The target is diaminopimelate epimerase from Actinomycetes.

Target sequence: MPTRFRKIHGAGNDFILFTNPEPRDVTAWAKEAERLCARRTGVGADGLVVSRINDKRPTEYDVSCFNADGSVATMCGNALRCAAWAVHHDDGFPAKRRLRLRMAGVVHEACVDPASVWITAEVNAIRPRVLQALINGRPTWFDSVHTGTEHVVAVVSDVDAIATEVVGRVVRHHENVAPVGTNVNFVQRLGSQALKIRTYERGVEAETLSCGSGAVAAVAIATLRGLVGKREVTVHNQAGDPLTVRPHEDQPNRAAWVGGPVTHTFEGVLA

Starting binder: MFDFDGIDFDLEEEALNKFIDGGVKNRDELIEDYIKELIKKNYSEEEIEAEVKILMKRLKRFLKRKRREKRRRR

Computed backbone of the complex, before any changes:
């Protein structure tokens, strides 16, 4: 039988996406991720996403995200937004509709409209001043927050002046976040309810163009520090399209929506 | 403010889960009960038709996936 996939991205973070494929175990999917994500010898993508209708509940979807190296991601907001888009289009909903997506045991709400795809992320365990590192010769504090994955955030005056790869690698492996490490975010206030971020991602081990959970983390810390109000925030990133973050209407201190465009570029068939 | 159709998701989820859990006799009863709930929420005939179509598509995909998964576990 031919195996069909979608090539789709959220804010420049691209995926090979399968909806309701024939069942495979995690090891088999990890191997496919390494093979297919390869830019020259495969389809080429940052990762591989599998969505399946939940085993017990037809209104839930299980979403797995495999990095290009075959490792499993515990939280990837861009992957969740891409999966939500695909599920929504498969179901042919007549209007905006909430979806329930499960990734690594955590349930995320999602909502798809023509301009943007939104997902919820946790906002937990905010702790100020968990580590300090030199940024351009200045000792700078990082605060931590858990969005389904570990984040640290530093507020800086100019994210474009940061040697993100160098500082990010040091902080990623800092003794205060060992042994698992953390994602590392640098945030700059651009104006009323606008931020710019740069993120060094654990698992990628490099700066990425955008990070949905990083945007949520940055907004949470910026709000704590009084840089933005607890309402919708535009988060500019290294990709073209900004993300939007806003407090969850029912649990504004424990969850946030992150939204942005999703682009389905093509559909293909594997040989 | 953010305007979702989240209320409809809860109603759909309740209906499907009741059917899966054996709380209704068959698909006709599922559809009848669901239509009654949509009428209570002042859905138009056109909207009700669309919602029922989505409900049945989700149920069909769920049952199809379960049959495929069962075959592969052997």
């Amino acid at each position: 039988m031919p195996t069909r996939f979608r090539k789709i991205h959220g804010a420049g973070n691209d995926f090979i996406l399968f909806t309701n494929p024939e069942p495979r175990d995690v090891t088999a999917w990890a191997k496919e991720a390494e093979r297919l994500c390869a830019r020259r010898t495969g389809v080429g993508a940052d990762g591989l996403v599998v969505s399946r209708i939940n085993d017990k509940r037809p209104t839930e979807y299980d979403v797995s995200c495999f990095n290009a190296d075959g490792s499993v991601a515990t939280m990837c907001g861009n992957a969740l937004r891409c999966a939500a888009w695909a599920v929504h289009h498969d179901d042919g909903f007549p209007a905006k509709r909430r979806l329930r997506l499960r990734m690594a045991g955590v349930v995320h709400e999602a909502c798809v409209d023509p301009a943007s795809v939104w997902i919820t992320a946790e906002v937990n365990a905010i702790r100020p001043r968990v580590l300090q590192a030199l940024i351009n010769g200045r000792p700078t504090w990082f605060d931590s927050v858990h969005t389904g994955t570990e984040h640290v955030v530093a507020v800086v005056s100019d994210v474009d002046a940061i040697a993100t790869e160098v500082v990010g690698r040091v902080v990623r492996h800092h003794e205060n976040v060992a042994p698992v490490g953390t994602n590392v975010n640098f945030v700059q206030r651009l104006g009323s309810q606008a931020l710019k971020i740069r993120t060094y991602e654990r698992g990628v081990e490099a700066e990425t163009l955008s990070c949905g959970s990083g945007a949520v983390a940055a907004v949470a810390i910026a709000t704590l520090r009084g840089l933005v109000g607890k309402r919708e925030v535009t988060v500019h990133n290294q990709a073209g399209d900004p993300l939007t973050v806003r407090p969850h209407e029912d649990q504004p201190n424990r969850a946030a929506w992150v939204g942005g465009p999703v682009t389905h570029t093509f559909e293909g068939v594997l040989a | 403010m953010f305007d979702f159709d989240g209320i409809d998701f809860d109603l759909e989820e309740e209906a499907l889960n009741k059917f899966i859990d054996g709380g209704v006799k068959n698909r006709d009863e599922l559809i009848e009960d669901y239509i009654k709930e949509l009428i209570k929420k002042n859905y138009s005939e056109e909207e009700i038709e669309a919602e029922v179509k989505i409900l049945m598509k989700r149920l069909k995909r769920f049952l199809k996936r379960k049959r495929r998964e069962k075959r592969r576990r052997r």

Every structure and outcome here reflects how a computer model sees the interface, and none is a laboratory measurement.

The first variant is L16N/F62G/E69D. Binder L16, in helix 1, rests against the target's P58. F62, in helix 3, covers the target loop from D55 to P58, and E69, in the tail, pairs with the target's R52. If we introduce these swaps, what we see is looser predicted binding. The model cannot place the binder reliably. Losing nonpolar cover over that loop is a plausible cause, though the swaps cannot be separated.

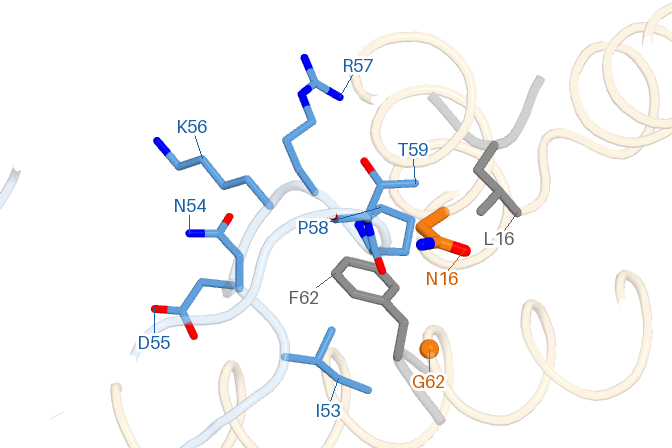
F62G and L16N laid onto the earlier pose beside target residues I53 to T59, with old side chains gray, new ones orange and the target blue. The close-ups each come from a single predicted structure, whose polar contacts are dashed; the text goes by what most predictions agree on, which may be fewer bonds.

I54A/K57V/F62Y changes helix 3, where I54 touches the target's P94, K57 its D91, and F62 its D55 to P58 loop. After these swaps, the binder is predicted to bind more loosely. No dependable pose emerges to show which is responsible, and the starting design remains the template.

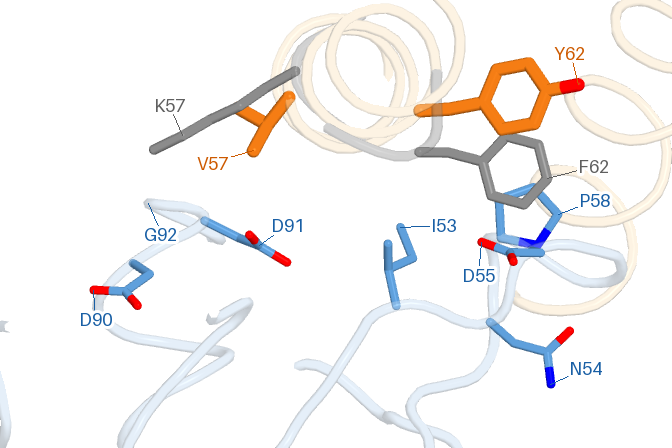
F62Y and K57V with target residues D55, P58 and D91.

Binder E51, also in helix 3, forms a salt bridge with the target's R97. Introduce E51R and what you get is a predicted decline in binding. The placement is uncertain, but two arginines facing each other would presumably turn attraction into repulsion.

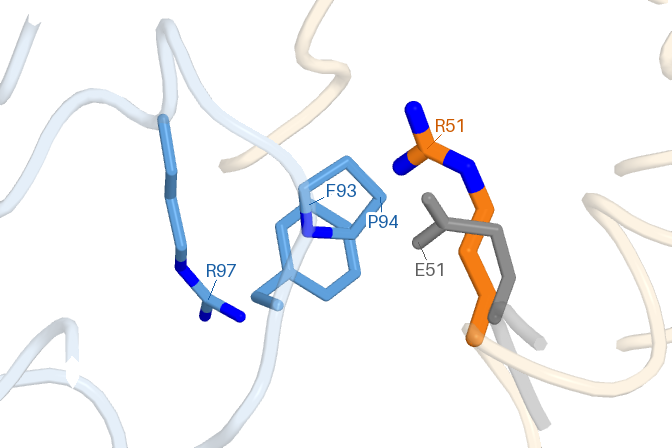
E51R with target residues F93, P94 and R97.

F4, in the binder's N-terminal loop, lies against the target's R98, C111 and W257. With F4E, we expect to see looser binding. The binder finds no trustworthy position. A carboxylate is probably a poor substitute for a ring beside cysteine and tryptophan, even with an arginine nearby.

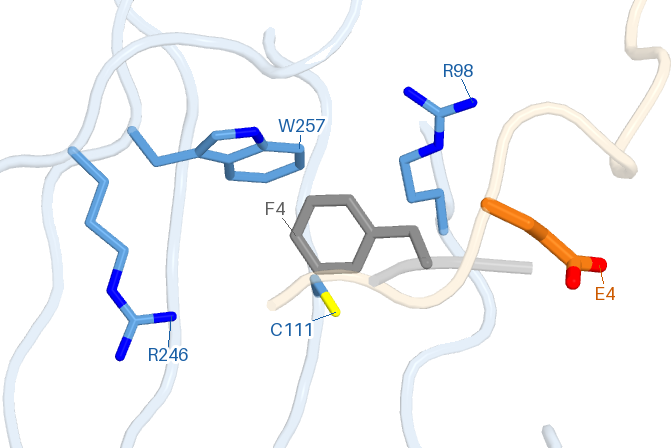
F4E with target residues R98, C111 and W257.

Binder E13, in helix 1, hydrogen-bonds to the target's T59 and pairs with R100, but also sits near the like-charged E60. After E13I, the binder is expected to bind about as before. Losing the polar bonds might be offset by relief of that repulsion, although the pose is too uncertain to tell. The swap is not kept.

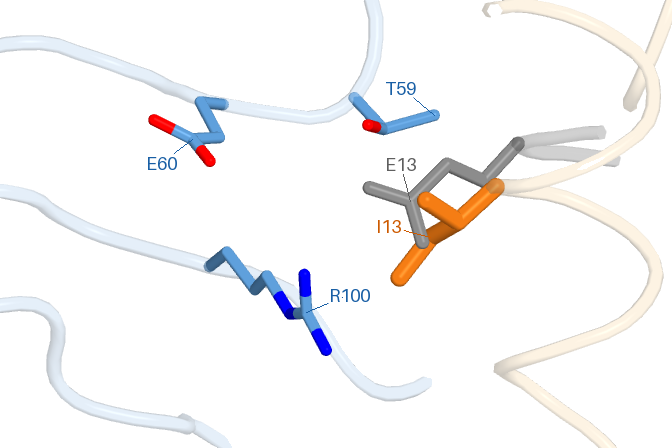
E13I with target residues T59, E60 and R100.

In F9S/E13V/R58V, binder F9 starts out against the target's T59, R98 and R100, E13 bonded to T59 and R100, and R58 against F93. Introduce these swaps and the prediction is a decline in binding. The model settles on no clear arrangement. All three side chains shrink, so lost contact surface in both helices may be the cause.

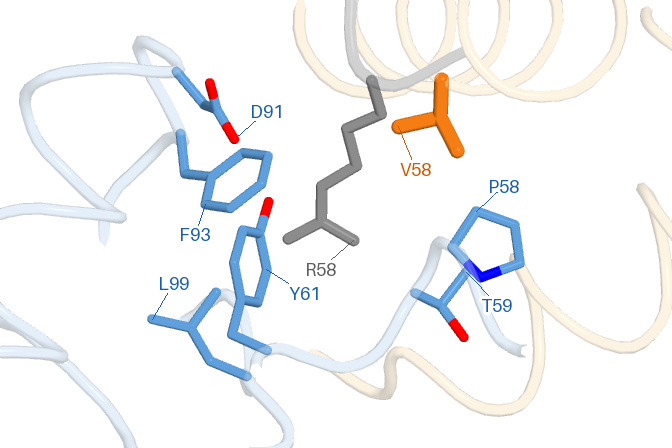
R58V with target residues T59, D91 and F93.

Next is D5E/F9M/E69I. Binder D5 only grazes the target's K96, F9 meets T59, R98 and R100, and E69 pairs with R52 while lying near the like-charged D55. If we make these swaps, what we see is steady predicted binding. E5 forms a backbone hydrogen bond with the target's K96, M9 keeps R98 and R100, and I69 leans on D55. Binder D10 gains a salt bridge to the target's R100 while binder D21 loses one to R57. Gains and losses seem to cancel, and the template stays.

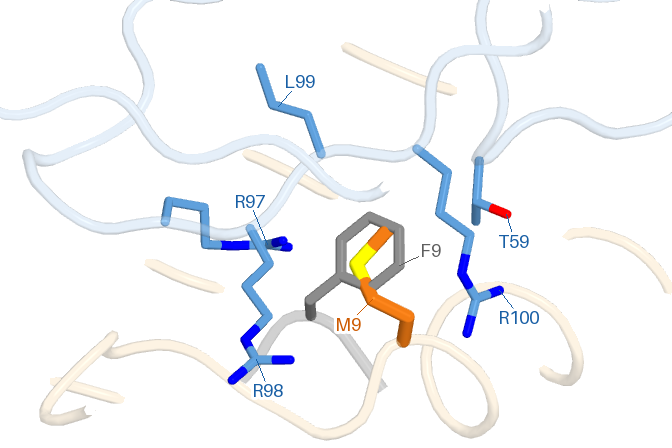
F9M with target residues T59, R98 and R100.

F9Y adds a hydroxyl to the binder ring that sits against the target's T59, R98 and R100. After this swap, the binder is predicted to bind much as it did. Y9 keeps only R100, while binder E13 replaces D21 as the salt-bridge partner of the target's R57. The hydroxyl appears to bring no net benefit, and it is not carried forward.

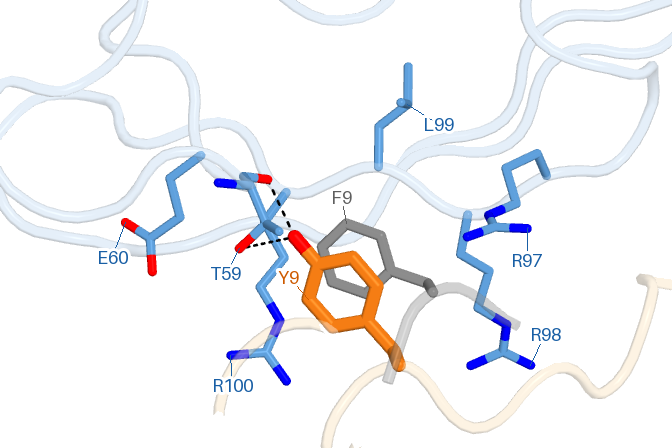
F9Y with target residues T59, R98 and R100.

Binder R65, in helix 3, touches the target's I53, hydrogen-bonds to its backbone and pairs with D55, close to the positive R52. Introduce R65V and what you get is a large predicted improvement in binding. V65 nestles against the target's N20 and I53, and further along the interface binder F9 reaches L99 and D10 pairs with R100. Removing the repulsion with R52 and seating a compact nonpolar group on I53 apparently outweighs the lost polar bonds. This becomes the template.

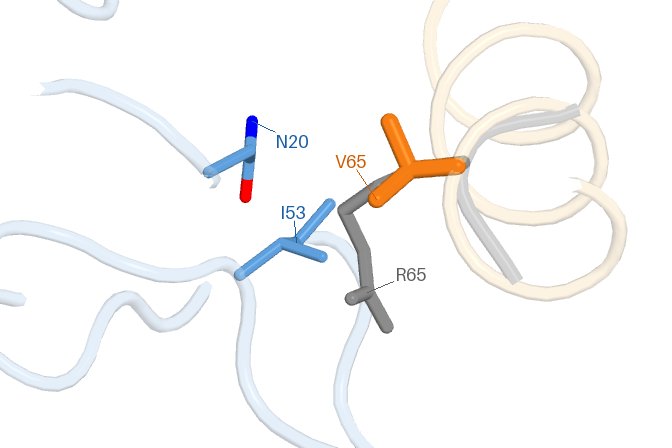
R65V with target residues N20 and I53, the old binder laid onto the new pose.

In this template, binder I54 lies against the target's P94 and R97. With I54A, we expect to see looser binding. A54 touches F93 instead, binder A50 and E51 take over at P94, and binder D21 loses its salt bridge to the target's R57. A methyl group probably fills too little of the space that isoleucine occupied.

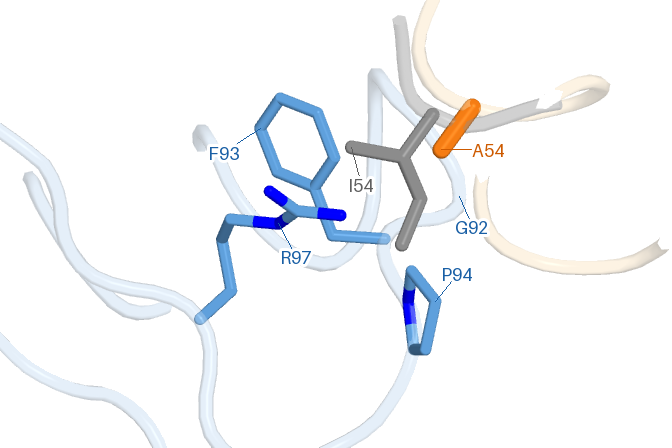
I54A with target residues F93, P94 and R97, the old binder laid onto the new pose.

D3, in the binder's N-terminal loop, only brushes the target's K96 and R246. After D3V, the binder is expected to bind more loosely. V3 makes no lasting contact, and its neighbour F2 leaves the target's W118. The aspartate may help shape the loop or suit the positive surroundings, but its faint contacts do not really explain the result.

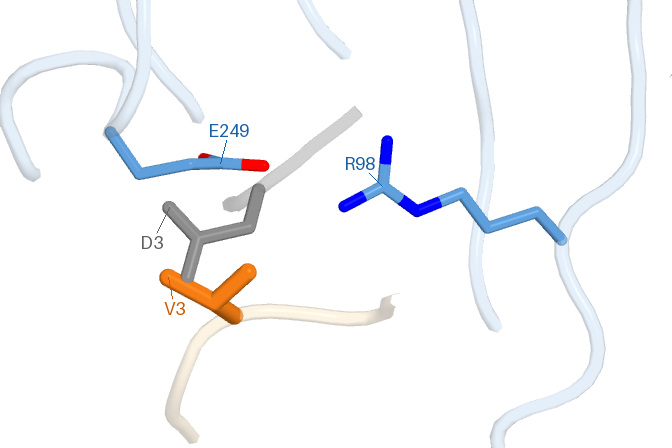
D3V with target residues R98 and E249, the old binder laid onto the new pose.

L16V/I54M/E69K alters the binder residues that meet the target's P58, its P94 and R97, and its R52, respectively. Introduce these swaps and the model predicts a steep decline in binding. It offers no reliable pose. Lysine would likely repel R52 and valine may fall short of P58, but no single swap can be blamed.

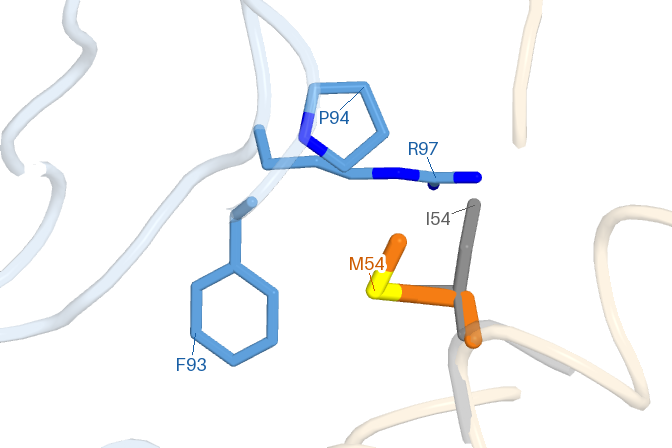
I54M with target residues F93, P94 and R97, the variant laid onto the earlier pose.

For F9S/E13K/F62N, the template has F9 against the target's T59 and R98 to R100, E13 bonded to T59 and R100, and F62 across I53 and D55 to P58. If we introduce these swaps, what we see is much looser predicted binding. The binder's position is unresolved. Stripping away two aromatic rings while setting a positive charge beside R100 could together account for that.

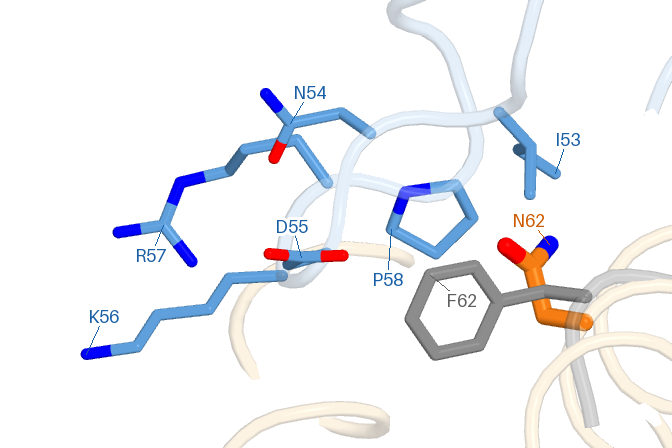
F62N with target residues I53 and D55 to P58, the variant laid onto the earlier pose.

Near the binder's N-terminus, F2 sits against the target's C111 and W118. After F2Y, the binder is predicted to bind more loosely. Y2 holds on to W118 but gives up C111, suggesting that this largely nonpolar patch accommodates a hydroxyl poorly.

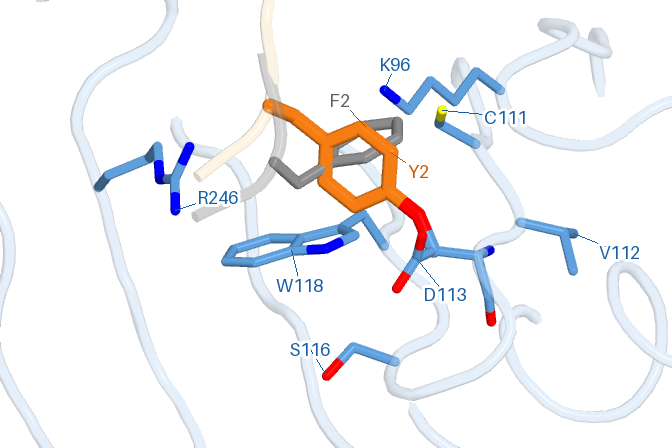
F2Y with target residues C111 and W118.

Then comes F9W/K57V/K66Y. Binder F9 covers the target's T59, R98, L99 and R100, and K57 bonds to the backbone of G92. K66 bonds to the backbone of I53 and pairs with D55, near the like-charged R52. Introduce these swaps and what you get is a predicted improvement in binding. W9 keeps the same partners with a broader ring, V57 meets the target's D91 and F93, and Y66 hydrogen-bonds to the backbone of I53 and D55. More nonpolar surface and less positive charge near R52 may both help, though the credit cannot be divided. All three swaps enter the template.

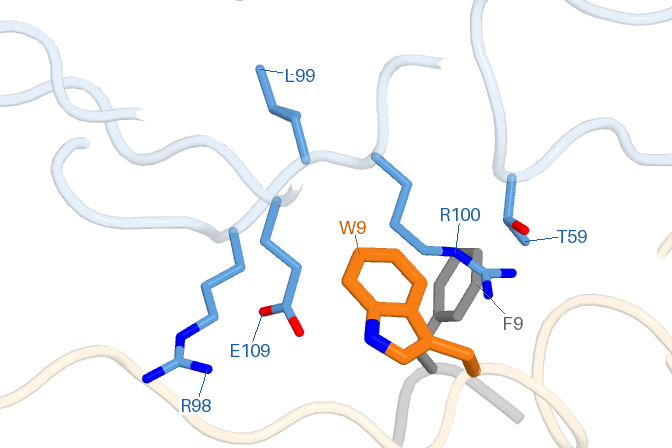
F9W with target residues T59, R98, L99 and R100, the old binder laid onto the new pose.

Binder F62 now rests on the target's D55 and P58. With F62Y alone, we expect to see tighter binding. Y62 gives up P58 but stays against D55 and gains a hydrogen bond to it, which probably explains the gain, and the swap is kept. The same swap fared worse in I54A/K57V/F62Y, but that variant used the starting template and included I54A, which was later unfavorable by itself.

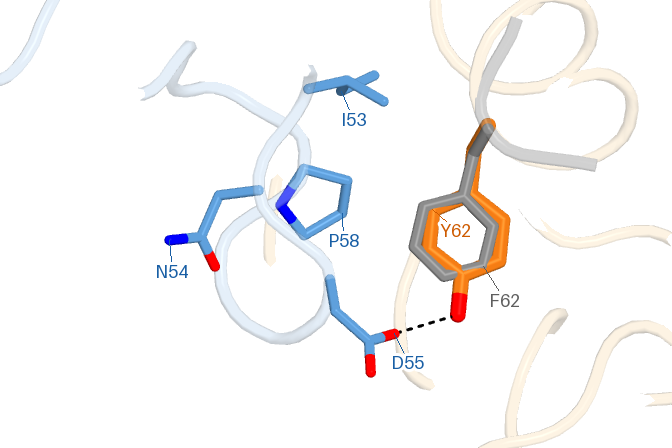
F62Y with target residues D55 and P58.

The best design is therefore F9W/K57V/F62Y/R65V/K66Y. It is predicted to bind far better than the start, with a confidently modelled interface.

Its sequence is: MFDFDGIDWDLEEEALNKFIDGGVKNRDELIEDYIKELIKKNYSEEEIEAEVKILMVRLKRYLKVYRREKRRRR

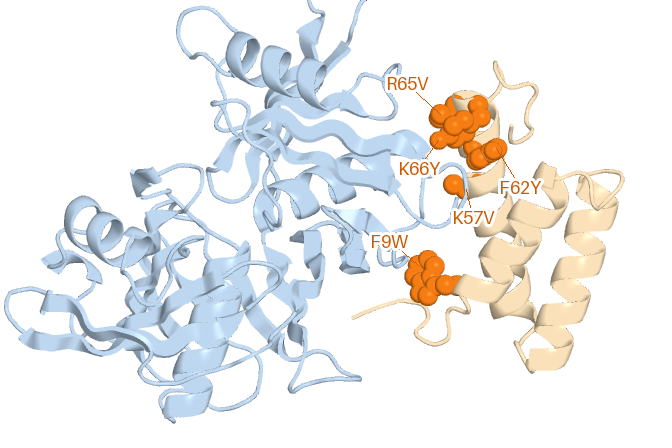
The whole final complex, with the target pale blue, the binder pale orange and the side chains that differ from the start as orange spheres.

For this target, the predictions favor a helix 3 with a compact nonpolar residue at binder position 65, against the target's N20 and I53, and a tyrosine at 62 that can hydrogen-bond to D55. Isoleucine at 54 suits the target's F93, P94 and R97. Valine at 57 and tyrosine at 66 fit too, although their support comes from a combined change.

In helix 1, they favor a large side chain at binder position 9, over the target's T59 and R98 to R100. Tryptophan is in the best design, while methionine and tyrosine appear tolerated. L16 covers the target's P58 and is best left in place on present evidence. The binder's N-terminal loop does best with its F2, D3 and F4 retained, offering nonpolar rings to the region around the target's C111, W118 and W257.

The target face is rich in arginine, and the predictions favor keeping binder E51 opposite R97. E13 pairs with the target's R100 but seems more replaceable. The changes to avoid are positive charges facing the target's R52 or R97, an acid at binder position 4, a hydroxyl on the ring at 2, alanine at 54 and, less certainly, small residues at 9 or 62.